# A nanobody against Marinifilaceae 8-oxo-dGTP diphosphatase

Target, 8-oxo-dGTP diphosphatase: MKPIQVSAAIIRKGDFILVAQRNHHDDLGLKWEFPGGKIEANETDEECMVRELHEEFGIQSKVTGFLGESTHNYGSKIVCLKAFFVEHVSGEFQKRVHQNIKWVHVNELKDMDWAPADIKLVDLLLEYLQSSN

Starting nanobody (VHH): DVQLVESGGGLVQAGGSLRLSCAASGFTVSSSSMYWGRQAPGKGREWVSDITRGGGETYYASSVKGRFTISRDNAKNTLYLQMNNLKPEDTALYYCVKADSLAKVRDDVWGQGTQVTVSS

Backbone model:
Amino acid sequence: MKPIQVSAAIIRKGDFILVAQRNHHDDLGLKWEFPGGKIEANETDEECMVRELHEEFGIQSKVTGFLGESTHNYGSKIVCLKAFFVEHVSGEFQKRVHQNIKWVHVNELKDMDWAPADIKLVDLLLEYLQSSN
Amino acid sequence: DVQLVESGGGLVQAGGSLRLSCAASGFTVSSSSMYWGRQAPGKGREWVSDITRGGGETYYASSVKGRFTISRDNAKNTLYLQMNNLKPEDTALYYCVKADSLAKVRDDVWGQGTQVTVSS
């Protein structure tokens, strides 16, 4: 079973990171995640990331780097989350598909109720931020 | 193959009641997150109510809370929506949906819908 390729956005505002809460009618409802979606045929990873943020929030954005990836086996699906650093270019965030969105201080990220696949990304992000000193 | 067949819609006077059914095949309703959605004329699709697979927790849109009740019958592999005290604004095509949205991947399966029309 090949992993489904999925984009995930790390959007920073100072020491705050944008996190999104899944709708309660979704699988893993009310769990927190980095926003993103399935990478489709005929698009690059970066094109997917920008498209997903526009669809979900109505913003214009730009990929500025790659953090890493997390592969997780849910049983029915295996997913590979590819996490990208993203710059918010323009537009006001609109909550189109999520239960809630929140700017969370980096020191509080571990306290969130994360979807399982996103936990490794949190660890990678915190490690990255520590080594960037 | 996953199939969802809704039934129980129809024309009803305001204040009346209807019970929608969703017969599922190709999967077990108790092992999935399932919900009812609706689409009123000229509007986008709207989530109405869901039931969690694991805990039996139920959730409702504010516009229907207190009037609608979601339930399931695992032996019949069937999802229900009891709709009481119906209002004209509840007029819509009602859909049974199997959630399939793990890890930001949306592969939800929608039934064909059953029409509910509430006359004033």
């Amino acid at each position: 079973m090949k992993p489904i390729q999925v984009s995930a956005a790390i959007i920073r505002k100072g020491d705050f990171i944008l996190v999104a809460q899944r709708n309660h009618h979704d699988d893993l409802g009310l769990k927190w995640e980095f926003p993103g979606g399935k990478i489709e045929a005929n698009e690059t990873d970066e094109e997917c990331m920008v498209r997903e943020l526009h669809e979900e929030f109505g913003i214009q954005s730009k990929v500025t780097g790659f953090l890493g990836e997390s592969t997780h086996n849910y049983g029915s699906k295996i997913v590979c989350l590819k996490a990208f650093f993203v710059e918010h270019v323009s537009g006001e965030f609109q909550k189109r598909v999520h239960q809630n969105i929140k700017w969370v201080h980096v020191n509080e990220l571990k306290d969130m109720d994360w979807a399982p696949a996103d936990i490794k990304l949190v660890d990678l992000l915190l490690e990255y931020l520590q080594s960037s000193n | 193959d996953v199939q969802l067949v809704e039934s129980g819609g129809g024309l009803v006077q305001a204040g009346g009641s209807l019970r929608l059914s969703c017969a599922a095949s190709g999967f077990t309703v108790s092992s999935s997150s399932m919900y009812w959605g609706r689409q009123a004329p000229g509007k986008g699709r709207e989530w109405v109510s869901d039931i969690t697979r694991g805990g039996g927790e139920t959730y409702y849109a504010s516009s229907v809370k207190g009037r609608f009740t979601i339930s399931r019958d695992n032996a019949k592999n069937t999802l229900y929506l009891q709709m009481n005290n119906l209002k004209p604004e509840d007029t819509a095509l009602y859909y049974c949906v199997k959630a399939d949205s793990l890890a930001k991947v949306r592969d939800d399966v929608w039934g064909q819908g059953t029409q509910v029309t509430v006359s004033s």

The site includes the target's R22–L30 stretch, the strand residues I4, V6, E33 and G36–K38, the Y74–L81 segment, and D118 on a helix. The nanobody's CDR3 makes most of the contacts, while CDR1, CDR2 and framework W47 gather around target H24 and H25. Numbering is sequential along each chain and follows no antibody scheme.

All structures and changes in binding here come from computation, and none has been measured. Each mutant is built on the running best, initially the starting nanobody.

## CDR3 and the charged groups around it

K104->L replaces a lysine that forms salt bridges with target E33 and D118, hydrogen-bonds to the F34 backbone, and lies against V6, E33, P35 and G36. Set against the running best, its predicted binding is worse. The mutant cannot be placed reliably on the target. Leucine keeps a hydrocarbon chain but has no charged amine, so it probably leaves both acidic residues without a partner.

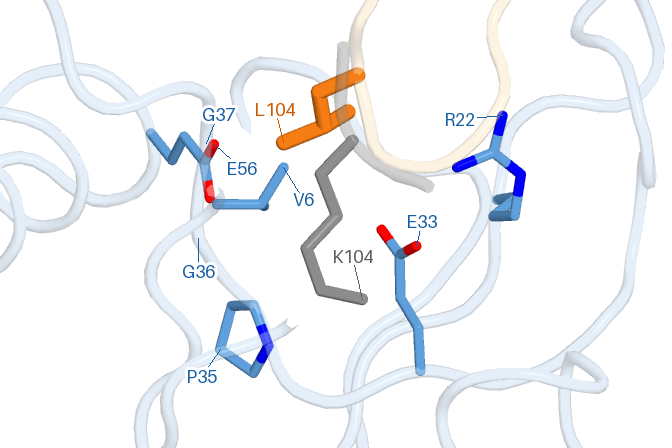
K104->L near target V6, E33, P35 and G36, with the old side chain gray, the new one orange and target residues blue. Here and below, any dashes link polar atoms that lie close in one sampled model; the discussion ignores those that don't recur across predictions.

R106->Y exchanges an arginine that is salt-bridged to target D26. Following this mutation, the modelled complex shows impaired binding. Where the tyrosine would sit is uncertain, but a neutral ring is unlikely to make up for the lost attraction to the aspartate.

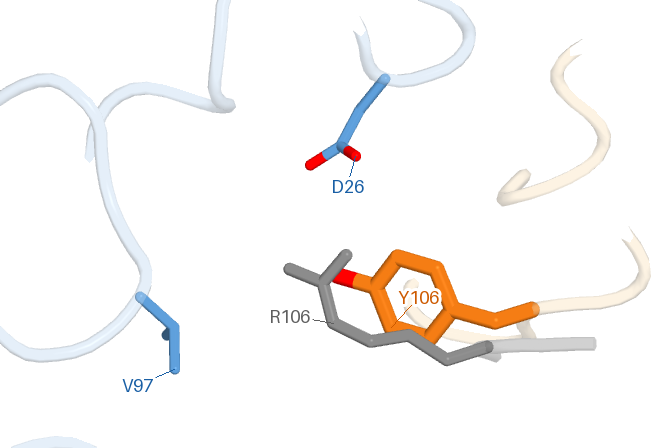
R106->Y beside target D26.

L102->D puts an acid in place of a leucine that rests on target D27, L28 and Y74. Modelled with the target, this mutant is seemingly a weaker binder. No dependable arrangement emerges. Aspartate plausibly gives up the nonpolar contact with L28 and Y74 while bringing negative charge close to D27.

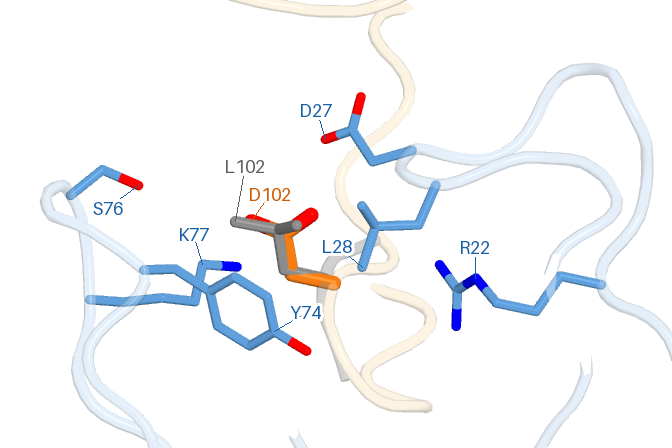
L102->D among target R22, D27, L28 and Y74.

A99->G removes a methyl group that only grazes target H25 and D27. Carrying it, the nanobody is predicted to bind like the running best, and the mutation is not kept. Glycine still brushes D27, and the methyl appears to contribute little.

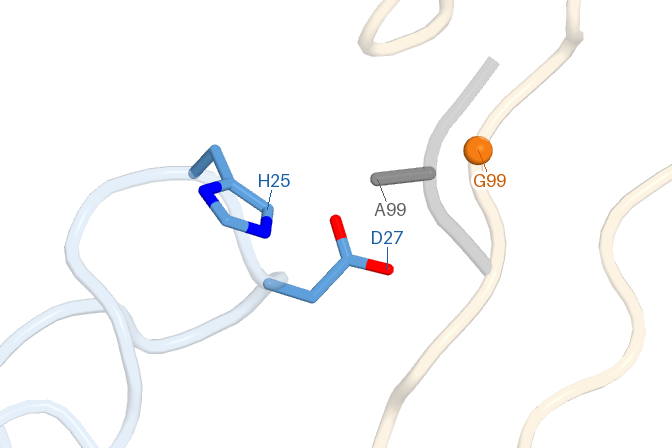
A99->G next to target H25 and D27.

A103->I enlarges a side chain that sits against target V79. If we introduce it, we can expect looser binding. The model gives no trustworthy placement for this mutant. One reading is that the space beside V79 is too tight for a bulky, branched residue, even a hydrophobic one.

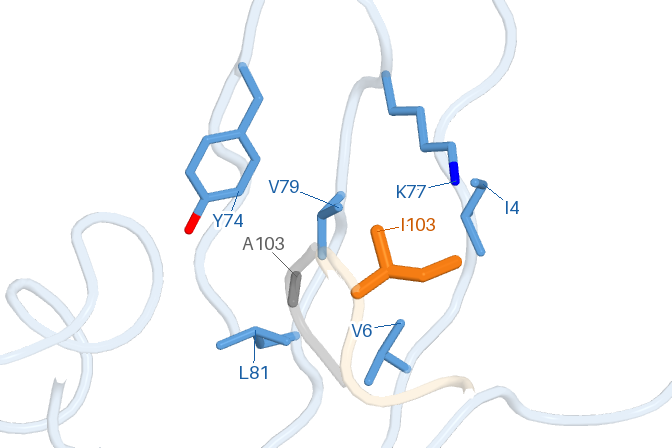
A103->I facing target V6, Y74, V79 and L81.

## The CDR1 and CDR2 side

Y59->Q changes a CDR2 tyrosine that leans on target H24. Compared with the running best, its computed binding is equivalent, and tyrosine stays. Glutamine lies against H24 too, which suggests that this contact does not need an aromatic ring.

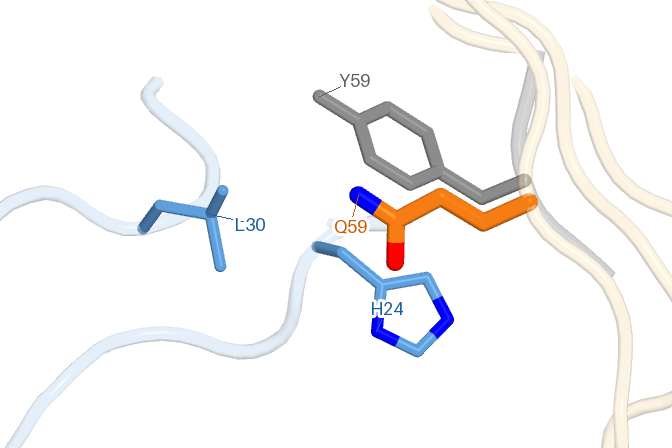
Y59->Q near target H24 and L30.

S30->G trims a CDR1 serine that has no persistent contact with the target. After the change, the complex shows unchanged binding in the prediction, so the running best stands. Glycine makes no lasting contact either, as fits a position outside the interface.

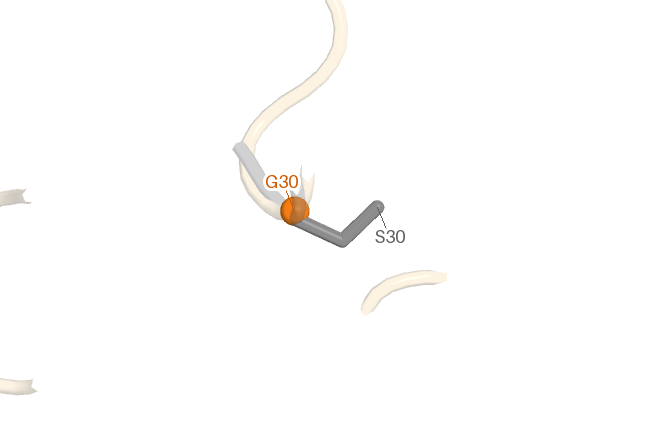
S30->G, with the old binder laid onto the new pose and no target residue close enough to draw.

R53->S shortens a CDR2 arginine that likewise has no regular partner on the target. Applied to the running best, it is predicted to favor binding, and it is carried forward. Serine finds no steady partner, but binder A99 now rests against target D26. Removing a long, charged side chain may let the neighboring loops settle differently, although the contacts do not establish a cause.

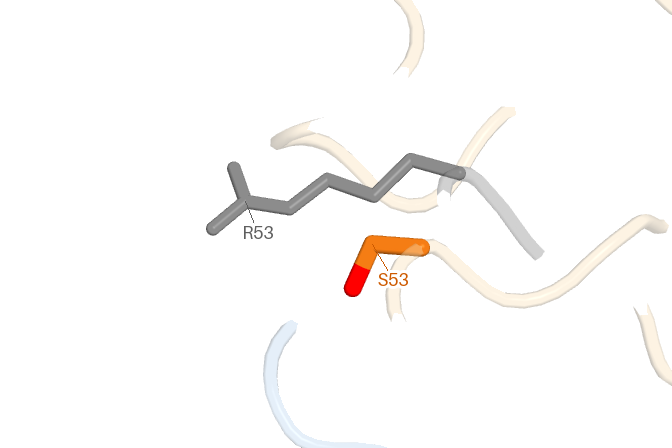
R53->S, with no target residue within drawing range.

## Around the target's H24–D27 loop

S101->R alters a closely engaged CDR3 residue. The serine's backbone hydrogen-bonds to target R22 and D27, its side chain bonds to R22 and the D27 backbone, and it lies against D26. In the model, the mutant appears to be a weaker binder than the running best, which now carries S53. Its contacts cannot be assigned with confidence. Arginine is probably too long for this network, and its charge may be repelled by target R22.

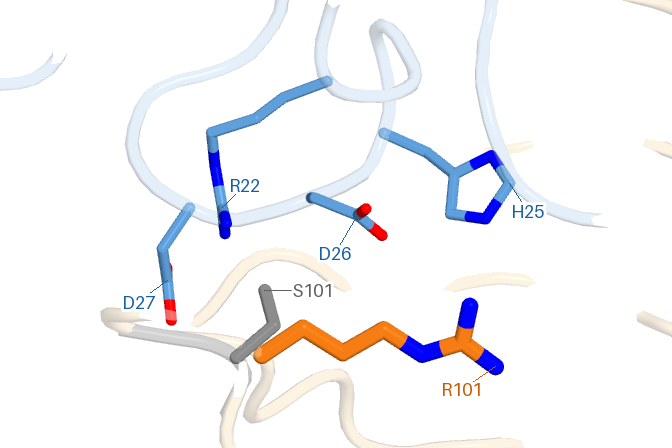
S101->R among target R22, H25, D26 and D27.

Y35->L swaps out the CDR1 ring that packs against target H25. With leucine there, the nanobody is expected to bind worse than the running best. The resulting geometry is unclear, but a shorter, branched side chain may cover the histidine less well than a flat ring does.

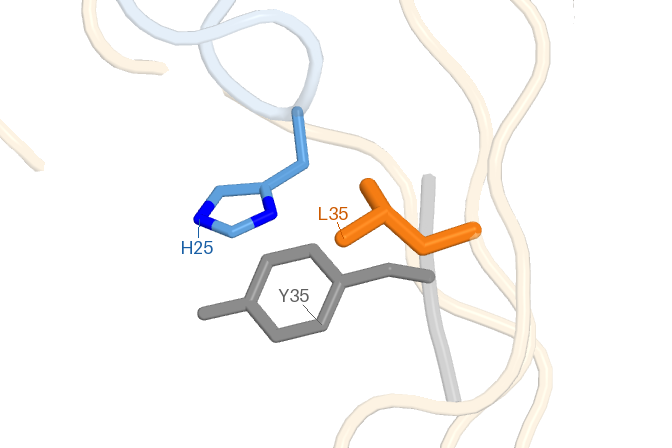
Y35->L beside target H25.

R106->S puts a small polar residue in place of the CDR3 arginine that pairs with target D26. If we make this change, the prediction is much looser binding. No reliable pose is found. Since tyrosine and serine both fall short here despite their different sizes, the missing positive charge is the likeliest common cause.

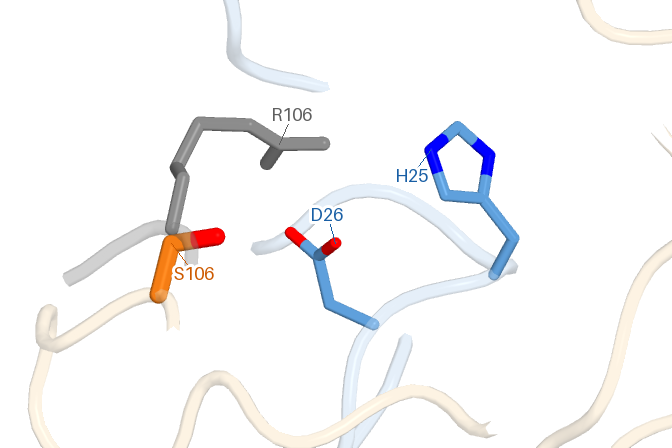
R106->S near target H25 and D26.

Y59->N places a short amide where the CDR2 tyrosine meets target H24. On the running best, it is computed to be binding-neutral and is not adopted. Asparagine only skims H24. The hydrogen bonds from binder S33 to the target D26 backbone and from binder S101 to target R22 drop out, as does the packing of binder A99 on D26. The contacts do not explain why these losses are tolerated.

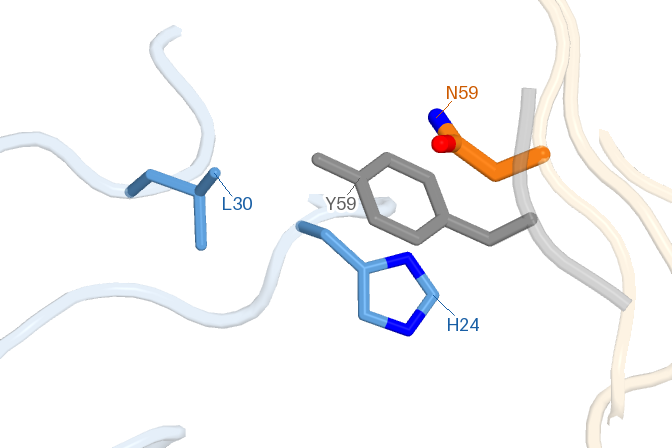
Y59->N alongside target H24 and L30.

S101->T adds a methyl group to the serine that bonds with target R22 and D27. Judged against the running best, its predicted binding is about the same, and serine is retained. Threonine keeps the serine's contacts except the bond from its own backbone to D27. Binder D50, Y59 and K104 gain packing against target H24, L30 and G37, respectively. A small side chain with a hydroxyl seems to be what suits this position.

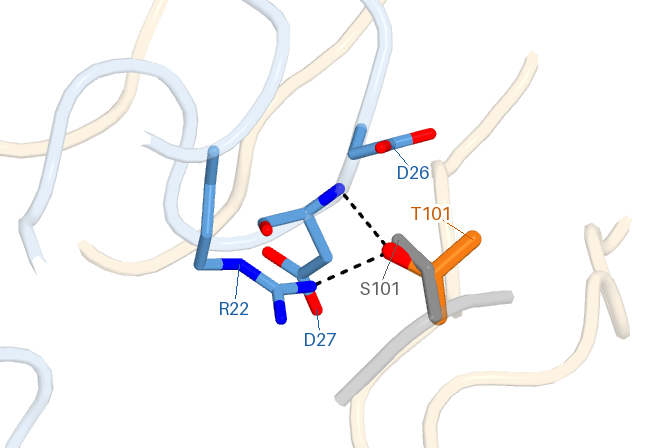
S101->T with target R22, D26 and D27.

D100->L removes a CDR3 aspartate that sits near the like charge of target D27 and forms a salt bridge with target K77. Following the mutation, the modelled complex shows severely impaired binding. The leucine's contacts remain unresolved. Any relief from repulsion by D27 is presumably outweighed by losing the K77 pairing, and the aspartate may also help shape the loop.

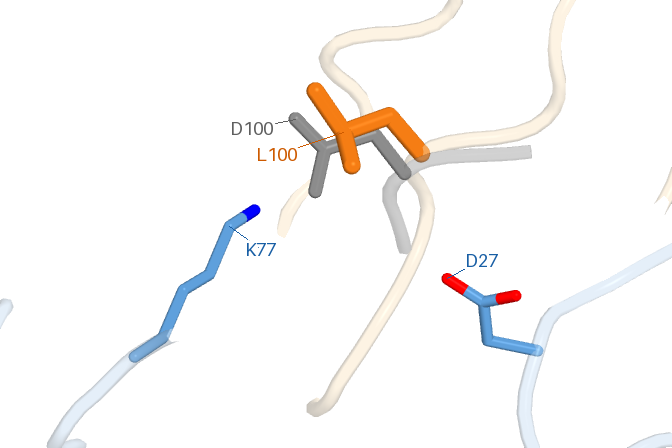
D100->L near target D27 and K77.

T52->I changes a CDR2 threonine in only glancing contact with target H24. Modelled in the complex, this mutant looks like a far weaker binder. It has no well-defined pose, and so light a contact does not account for so large an effect. Added bulk or loss of the hydroxyl might disturb CDR2, where binder D50 hydrogen-bonds to H24.

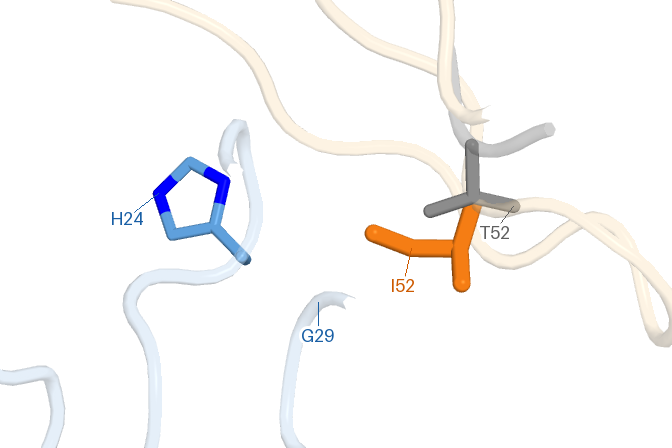
T52->I close to target H24 and G29.

## CDR3 against target Y74 and V79

A103->G takes away the methyl group that rests on target V79. Carrying it, the nanobody is predicted to bind better than the running best, and G103 joins S53. Glycine only lightly touches target V6, Y74, V79 and L81. Nearby, binder L102 gains a backbone hydrogen bond to target K77, and binder V105 regains its starting contact with target I4. Less bulk or a more flexible backbone may let the neighboring residues fit better.

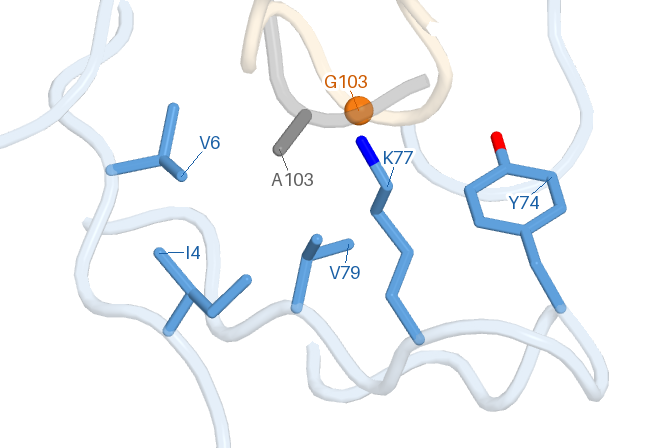
A103->G amid target I4, V6, Y74, K77 and V79.

G103->S adds a small polar side chain where glycine just brushes target V6, Y74, V79 and L81. If we introduce it, we can expect much looser binding, so glycine remains. Serine hydrogen-bonds to Y74 and packs against V79, and binder K104 picks up contact with target P35, but the backbone bond from binder L102 to target K77 disappears. Taken with alanine and isoleucine, this suggests that a side chain here costs the loop more than its own contacts repay.

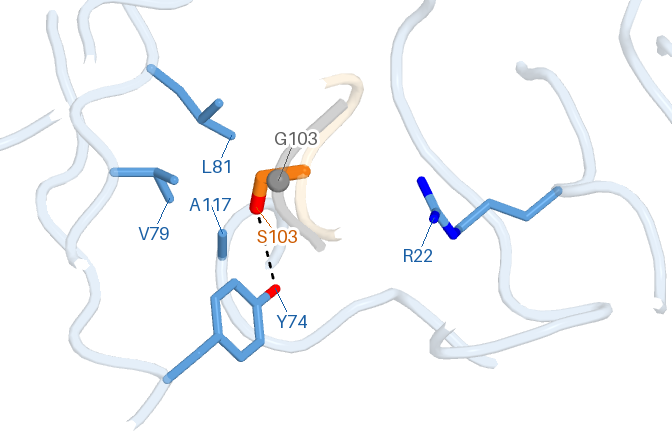
G103->S facing target Y74, V79 and L81.

## CDR1 beside the H24–D27 loop

S33->N lengthens a CDR1 serine that scarcely reaches target H25, D26 and D27. Applied to the running best, it favors binding in the model and is kept. Asparagine hydrogen-bonds to the target backbone at H24 and D26. The backbone bond of binder L102 switches from target K77 to D27, binder V105 gains packing on K77, and binder D108 comes near the like charge of target D26. The amide's longer reach probably secures the target loop well enough to offset that repulsion.

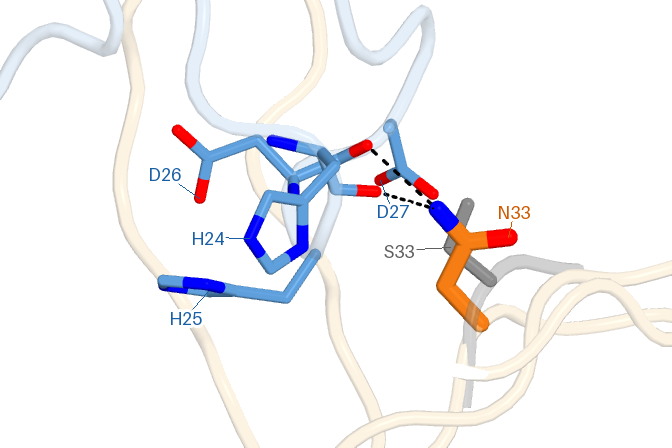
S33->N along target H24, H25, D26 and D27.

## The interface as a whole

The best design overall is S33->N/R53->S/A103->G. It is predicted to bind far better than the starting nanobody, and its interface is modelled with confidence.

Final sequence: DVQLVESGGGLVQAGGSLRLSCAASGFTVSSSNMYWGRQAPGKGREWVSDITSGGGETYYASSVKGRFTISRDNAKNTLYLQMNNLKPEDTALYYCVKADSLGKVRDDVWGQGTQVTVSS

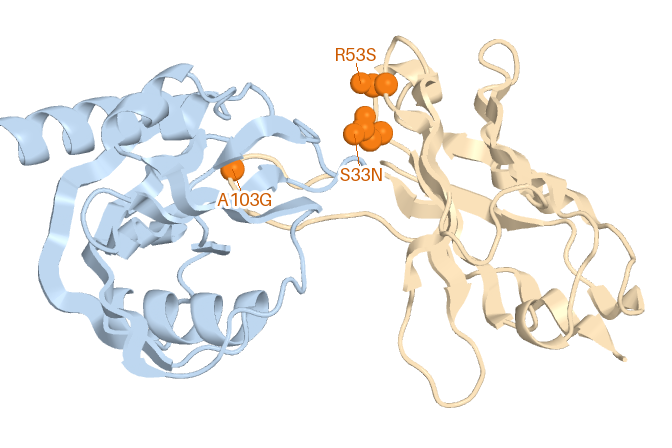
The final complex, with the target pale blue, the binder pale orange and the side chains that differ from the start as orange spheres.

The predictions favor a CDR3 that complements the target's charges: binder K104 for target E33 and D118, R106 for target D26, and D100 for target K77. Between these, they favor a small hydroxyl residue at 101, a hydrophobic leucine at 102 and glycine at 103. Against the target's H24–D27 loop, they prefer a backbone-bonding asparagine at binder position 33, tyrosine at 35 and threonine at 52. Serine is preferred to arginine at 53, apparently through an indirect effect. Binder W47, D50, V105 and D107 also make contacts but are untested, while positions 30, 59 and 99 tolerate the substitutions tried.

For predicted binding, the changes to avoid are neutral replacements at 100, 104 or 106, arginine at 101, an acid at 102, leucine at 35, isoleucine at 52, and added bulk at 103.